Designing a nanobody against Dyella CheW

The target was CheW from Dyella, an adaptor protein of bacterial chemotaxis.

Target sequence: MSDTPDTLRTRYLTLILGDDLYAVPLGAVKEIRGSCASVALEGVPPYVVGRLDQPGVAAPVVDLRRRLDMPQAHAGAPSVHVLLERGKRPLVVRADAVADVVDLGIPDEPGTTEGPDARADLAWLRGAAAAADRMVLMLDVDQLVAPADRAAVDAAIAADRARAA

Starting nanobody: EVQLVESGGGLVQPGGSLRLSCAASGFTISRGAMSWVRQAPGKGLEWIGTIILRGITFYNPSLKSLVTISRDNSKNTLYLQMNSLRAEDTATYYCAAGKYFSAGVFEGNYDYWGQGTTVTVSS

Folding the sequences together gives this model.
């Protein structure tokens, strides 16, 4: 398979949350980890469980089950952390597992709030697409930290970085 | 072979209610994006709504107070409940299935279409 810029724009990393698949743009994926040390943050929404405990990386950790209003995983269940970078705001997402890289044939474009049924409770949803014999929910990476929460998350990370310096 | 067969159309009086069904074969509706679309006589296609994974549903804003989309996965059947029907709701109603749905802007390719069922709202 060719990994040209056009092919990369239609390729997605699929994540598992419960029984369903979710997709993030492959071009945004910087790193995949099993366990991830995080530092608790104050003044953040409940779905931001901290920041990545890694020098030089100021990324909030978004628990996707919480962000998507899903039941929490069992205590001690395995999880994965995917570092995403898109523009100037690195972001770590926490999911149950990573599945596959798939070509959805749909270019990675910035999400839009326009549409016939714009819903604030679904801001994280870019769309849905078929991948082989399964449908995948496409995440809007730019909306995983909700717009109303961005200032608070940025401030919490900045305050924490000032204390750690 | 994928087949989508609509049923439940007919004549109904203004203010009445009607439930349309779309039976699917060769395709598992719980794993796809399923839509209802209608076409009034002499008009273009009008998207009614779409249901996707987890039962997430989207509606045409002009119709959302009048319609409800649901499905019965055990029967592999999609439903459209319509209430408070008006003469302008007279149309052929189609169910359709596609490989992609965009939450922001509904413009999609429907890979499979039913033959349609006609609803006439008249006194």
């Amino acid at each position: 398979m060719s990994d040209t810029p056009d092919t990369l724009r239609t390729r997605y990393l699929t994540l598992i949350l419960g029984d369903d698949l979710y997709a993030v743009p492959l071009g945004a994926v910087k790193e995949i980890r099993g366990s991830c040390a995080s530092v608790a943050l104050e003044g953040v929404p409940p779905y931001v469980v901290g920041r990545l405990d890694q020098p030089g990386v100021a990324a909030p950790v978004v628990d996707l089950r919480r962000r998507l209003d899903m039941p929490q995983a069992h205590a001690g269940a395995p999880s994965v952390h995917v570092l995403l970078e898109r523009g100037k705001r690195p972001l770590v997402v926490r999911a149950d597992a990573v599945a596959d890289v798939v070509d959805l044939g749909i270019p990675d474009e910035p999400g839009t709030t326009e549409g016939p049924d714009a819903r604030a409770d679904l801001a994280w949803l870019r769309g849905a697409a078929a991948a082989a014999d399964r449908m995948v929910l496409m995440l809007d990476v730019d909306q995983l930290v909700a717009p109303a929460d961005r200032a608070a998350v940025d401030a919490a990370i900045a305050a924490d970085r000032a204390r750690a310096a | 072979e994928v087949q989508l067969v609509e049923s439940g159309g007919g004549l109904v009086q203004p203010g009445g209610s009607l439930r349309l069904s779309c039976a699917a074969s060769g395709f598992t509706i719980s794993r796809g994006a399923m839509s209802w679309v209608r076409q009034a006589p002499g008009k273009g296609l009008e998207w009614i709504g779409t249901i996707i994974l987890r039962g997430i549903t989207f509606y045409n804003p002009s119709l959302k107070s009048l319609v409800t989309i649901s499905r019965d996965n055990s029967k592999n059947t999609l439903y459209l409940q319509m209430n408070s029907l008006r003469a302008e709701d007279t149309a052929t109603y189609y169910c359709a299935a596609g490989k992609y749905f965009s939450a922001g802007v509904f413009e999609g390719n429907y890979d499979y279409w039913g033959q349609g069922t006609t609803v006439t709202v008249s006194s």

The site centred on CheW's R126 to A130 strand, whose backbone paired with the nanobody's CDR3, and the neighbouring hydrophobic side chains M135, L137 and M138. Target loops supplied I106, L122 and L125, while CDR2 also reached target Y22 and L68. All structures and binding effects described here were predicted by computation, and none was measured. Numbering runs sequentially along each chain, not by an antibody scheme. Swapped residues are always the binder's, and the residues they touch are CheW's.

1. The first variant combined F58->L, V105->T and F106->G. F58 had rested on target L122 and L125, V105 had grazed T112, and F106 had lain against P116. The set was predicted to improve binding and became the running best. L58 and T105 made only light contact and G106 none that lasted, while binder R54 gained target M70. Both phenylalanines were apparently dispensable, though the contacts did not clearly explain the gain.

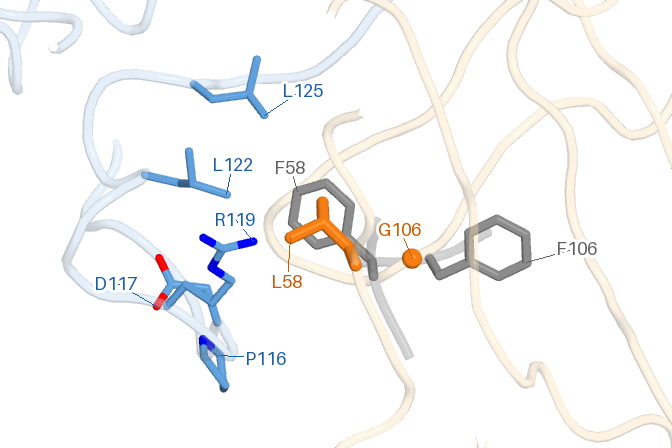
F58->L and F106->G near target P116, L122 and L125, with old side chains gray, new ones orange and target residues blue. Only one of the repeated predictions is pictured each time, with dashes for its possible hydrogen bonds; some don't hold up in repeat predictions, and the text doesn't count them.

2. Next came L53->F, R54->G and S102->I. L53 had sat on target M135 and L137, R54 had hydrogen-bonded to Y22 and the L68 backbone, and S102 had brushed R126 and G127. These swaps were predicted to impair binding severely, and the nanobody could not be placed reliably. Losing the arginine's hydrogen bonds was one plausible cause.

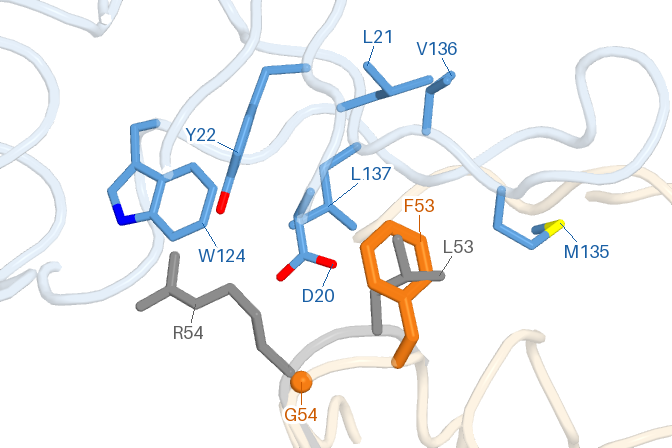
L53->F and R54->G beside target Y22, M135 and L137.

3. K99->R and F101->V changed two CDR3 residues whose backbones paired with target A130 and A128, respectively. The pair was predicted to be advantageous and was carried forward. Both backbone bonds persisted, so the pairing evidently needed no ring at 101, but no new contact accounted for the improvement.

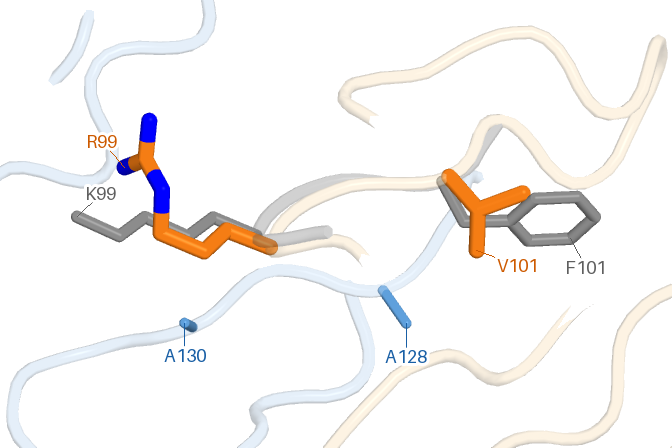
K99->R and F101->V with target A128 and A130.

4. G32->T, I56->S and A103->I spanned all three CDRs. G32 had skimmed target M135, I56 had leaned on L122 and W124, and A103 had fitted against L125 while pairing with the R126 backbone. The combination was predicted to be highly damaging and gave no trustworthy complex. Serine may have given up hydrophobic contact, or the larger residues may have crowded the interface.

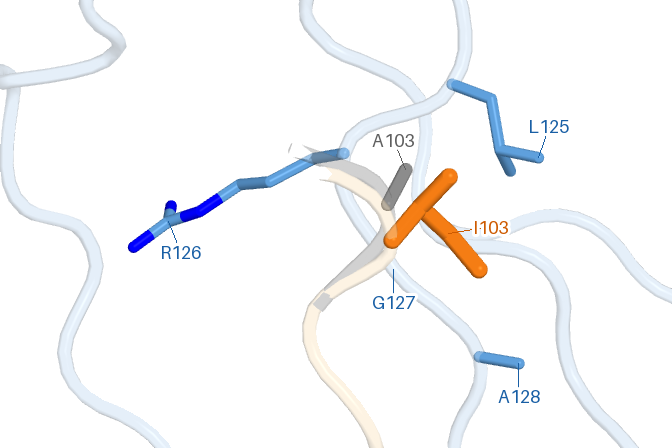
A103->I alongside target L125 to A128.

5. This variant carried L53->M, T57->L and V101->N. L53 had covered target M135 and L137, while the backbones of T57 and V101 had bonded to R119 and A128. Binding was predicted to be impaired. M53 added contact with V136 and L57 kept its bond, but N101 lost the A128 pairing, which probably mattered more than the extra packing.

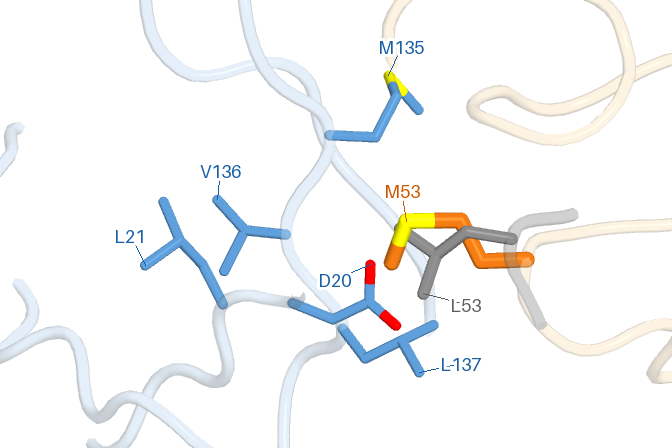
L53->M near target M135, V136 and L137.

6. R31->F, I56->V and Y100->L were tried together. R31 had lightly touched target D133 and M135, I56 had met L122 and W124, and Y100 had spread across I106, A129 and M138. The variant was predicted to impair binding greatly. No dependable pose emerged, though shrinking two hydrophobic contacts at once could have been responsible.

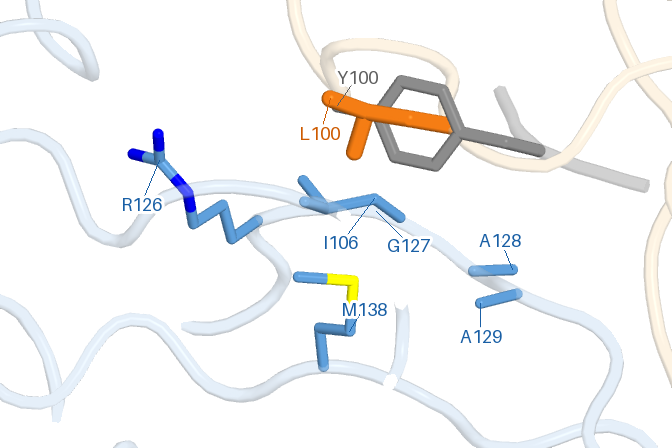
Y100->L among target I106, A129 and M138.

7. L58->F restored the original ring where leucine had grazed target L122 and L125, and Y100->G removed the side chain lying on I106, A129 and M138. This was predicted to be severely damaging, and the binding position became uncertain. Since F58 had been compatible with the starting complex, the missing tyrosine was the likelier cause.

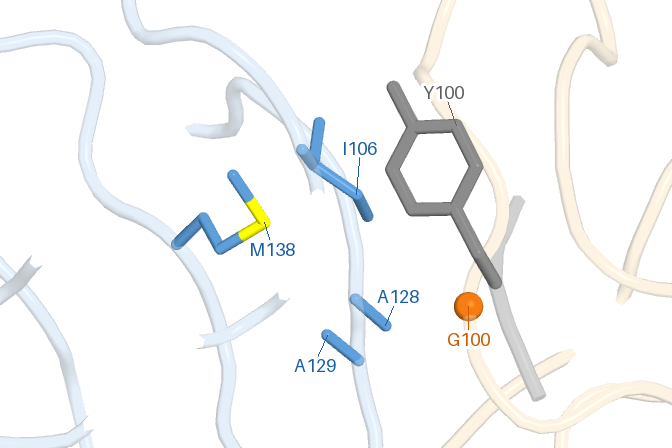
Y100->G with target I106, A128, A129 and M138.

8. Y100->E changed the same tyrosine, alongside R31->A and G104->I. R31 had brushed target D133 and M135, and G104 had brushed T112. Together they were predicted to impair binding sharply. I104 gained packing against T113, but E100 kept only I106 and A129, losing M138. A carboxylate probably suited this nonpolar patch poorly.

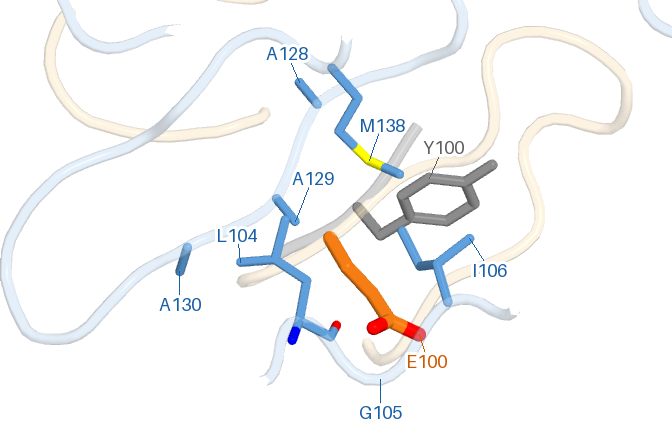
Y100->E beside target I106, A129 and M138.

9. L53->I reshaped the side chain on target M135 and L137, while N109->D altered a CDR3 residue with no stable contact. The swaps were predicted to improve binding and joined the running best. I53 held both partners and added D20, and D109 just reached I106. Isoleucine's branching may have fitted better, although neither swap was tested alone.

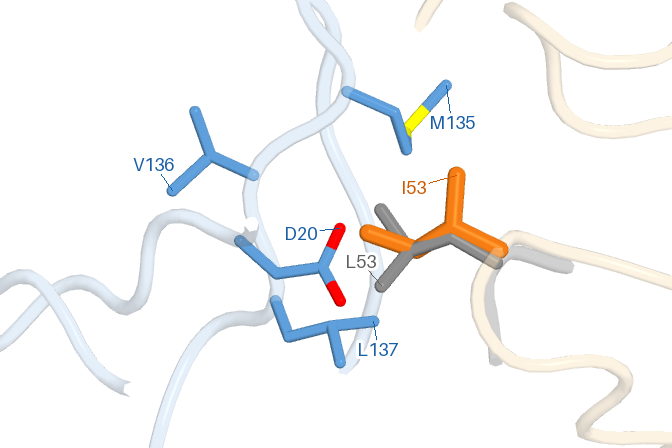
L53->I against target D20, M135 and L137.

10. I53->P and Y100->R replaced the isoleucine on target D20, M135 and L137 and the tyrosine on I106, A129 and M138. They were predicted to be damaging. P53 lost D20 and R100 lost M138, suggesting that neither filled its patch as fully as its predecessor.

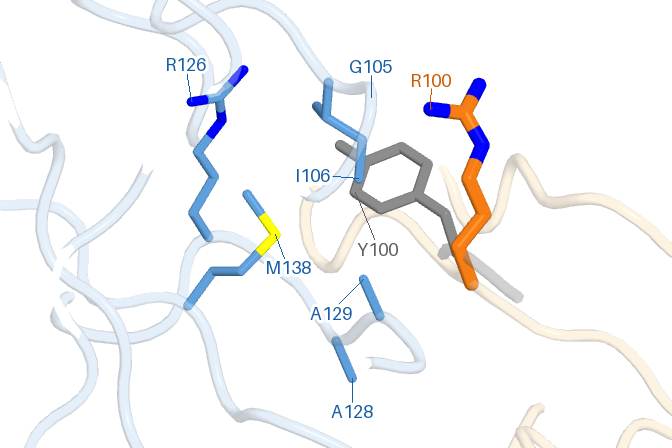
Y100->R near target I106, A129 and M138.

11. G98->N and G104->H gave side chains to two CDR3 glycines. G98 had skimmed target M135, and G104 had skimmed E114 and R126. Predicted to be advantageous, this variant became the running best. N98 still made little contact, whereas H104 settled against T113 and L122 and hydrogen-bonded to the backbones of L122 and L125. Binder A33 also gained target M135. Histidine's ability to pack and bond at once seemed the likeliest explanation, though it was not isolated.

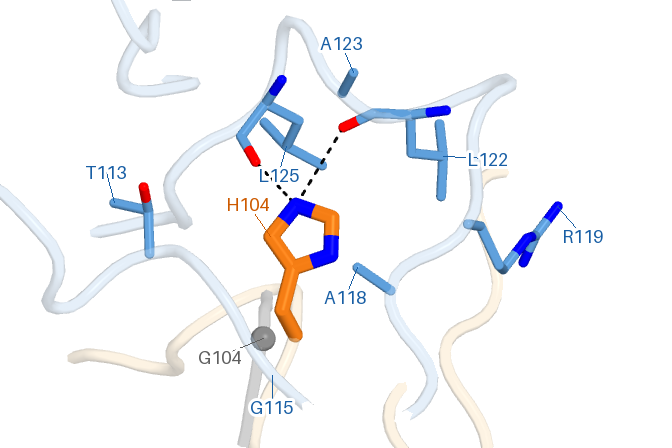
G104->H with target T113, L122 and L125.

12. I56->L came with A103->I. I56 had contacted target L122, W124 and L125, and A103 had sat against L125, paired with R126. The changes were predicted to impair binding heavily. I103 touched more of the target, but L56 kept only L122, and binder T57 lost its bond to target R119. Bulk at 103 or the altered shape at 56 may have displaced CDR2.

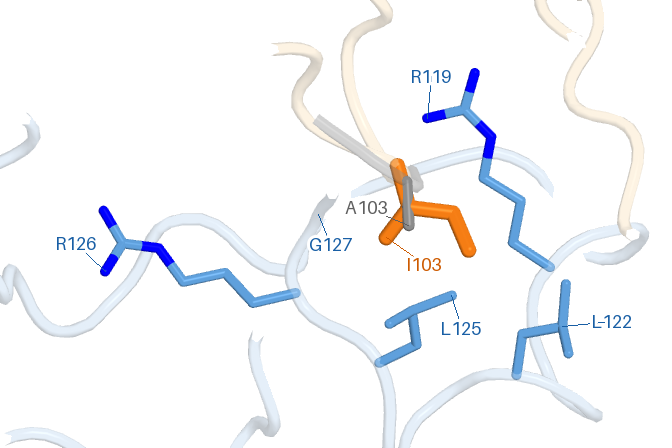
A103->I among target L122, L125, R126 and G127.

13. In CDR2, I53->D and R54->W replaced the isoleucine on target D20, M135 and L137 and the arginine engaging Y22, L68 and M70. The pair was predicted to be damaging. D53 held no lasting contact, and W54 traded all the arginine's partners for packing and a hydrogen bond with D20. Aspartate was probably unwelcome beside hydrophobic residues and another acid.

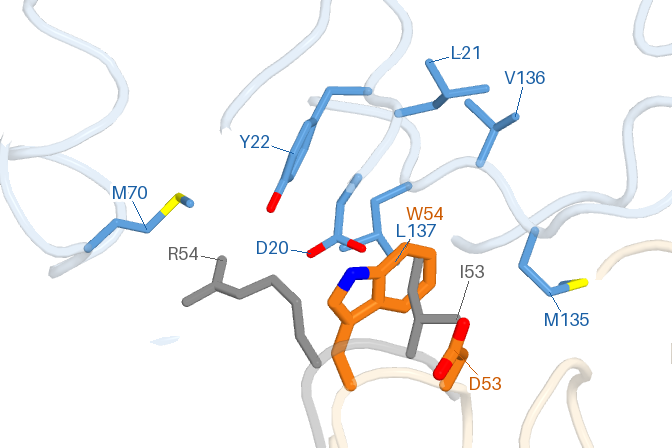
I53->D and R54->W near target D20, Y22, M70 and L137.

14. G32->M, A33->W and I53->V all bordered target M135, which G32 had grazed and the other two had pressed against. The trio was predicted to be strongly damaging. W33 spread over A128, A129, M135 and L137 and bonded to the A129 backbone, yet binder I52 lost A128 and V53 lost M135. The tryptophan may have won its contacts by pushing its neighbours away.

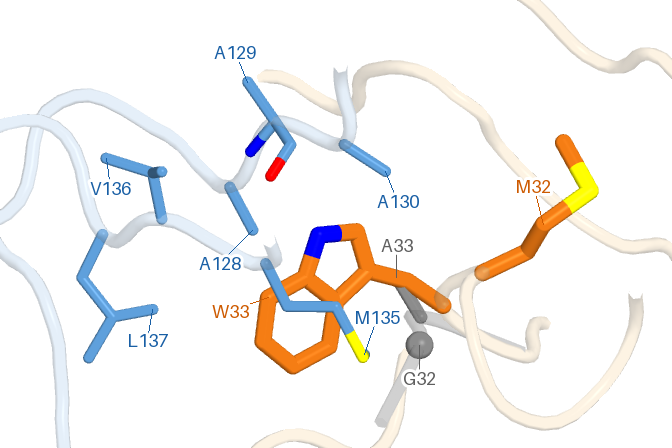
G32->M and A33->W beside target A128, A129, M135 and L137.

15. Y100->L and H104->Y exchanged the tyrosine on target I106 and M138 and the histidine bonded to L122 and L125. They were predicted to impair binding. L100 touched I106 and A129 but missed M138, while Y104 shifted to T112 and R126 and bonded to D140. These new contacts apparently did not make up for the lost packing and backbone bonds.

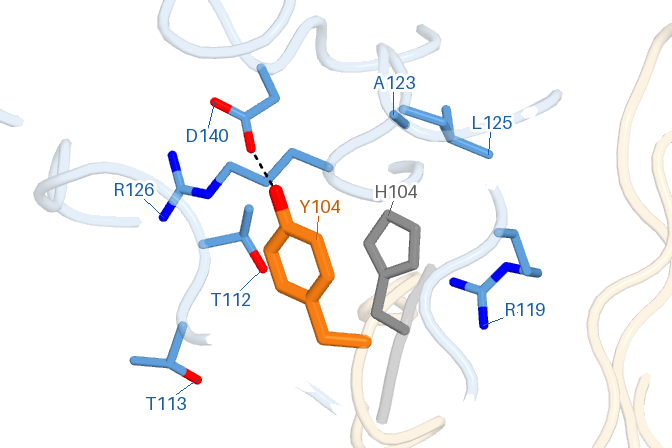
H104->Y with target T112, L125, R126 and D140.

The overall best was variant 11, which carried L53->I, F58->L, G98->N, K99->R, F101->V, G104->H, V105->T, F106->G and N109->D. Its interface was modelled with confidence, and it was predicted to bind far better than the starting nanobody.

Final sequence: EVQLVESGGGLVQPGGSLRLSCAASGFTISRGAMSWVRQAPGKGLEWIGTIIIRGITLYNPSLKSLVTISRDNSKNTLYLQMNSLRAEDTATYYCAANRYVSAHTGEGDYDYWGQGTTVTVSS

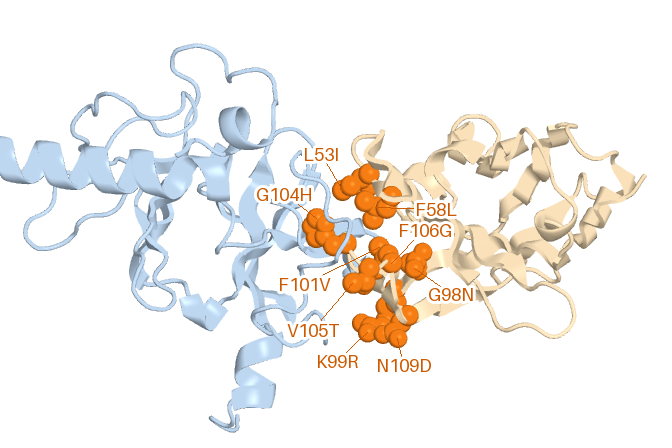
The whole final complex, with CheW pale blue, the nanobody pale orange and side chains that differ from the start as orange spheres.

Against this target, the predictions favored a CDR3 whose backbone at 99, 101 and 103 paired with CheW's A130, A128 and R126, with arginine, valine and a small alanine at those positions. Alongside, they favored tyrosine at 100 to span target I106 and M138, and histidine at 104 to bond with the backbone of target L122 and L125. In CDR2 they favored isoleucines at 53 and 56 on the hydrophobic patches around target M135 and L122, and arginine at 54 to reach target Y22 and L68. Because swaps always came in groups, these single-position preferences remained inferences. The predictions disfavored variants that replaced binder Y100, R54 or I56, put an acid at 53, or added bulk at 32, 33 or 103, even when the larger side chain touched more of CheW.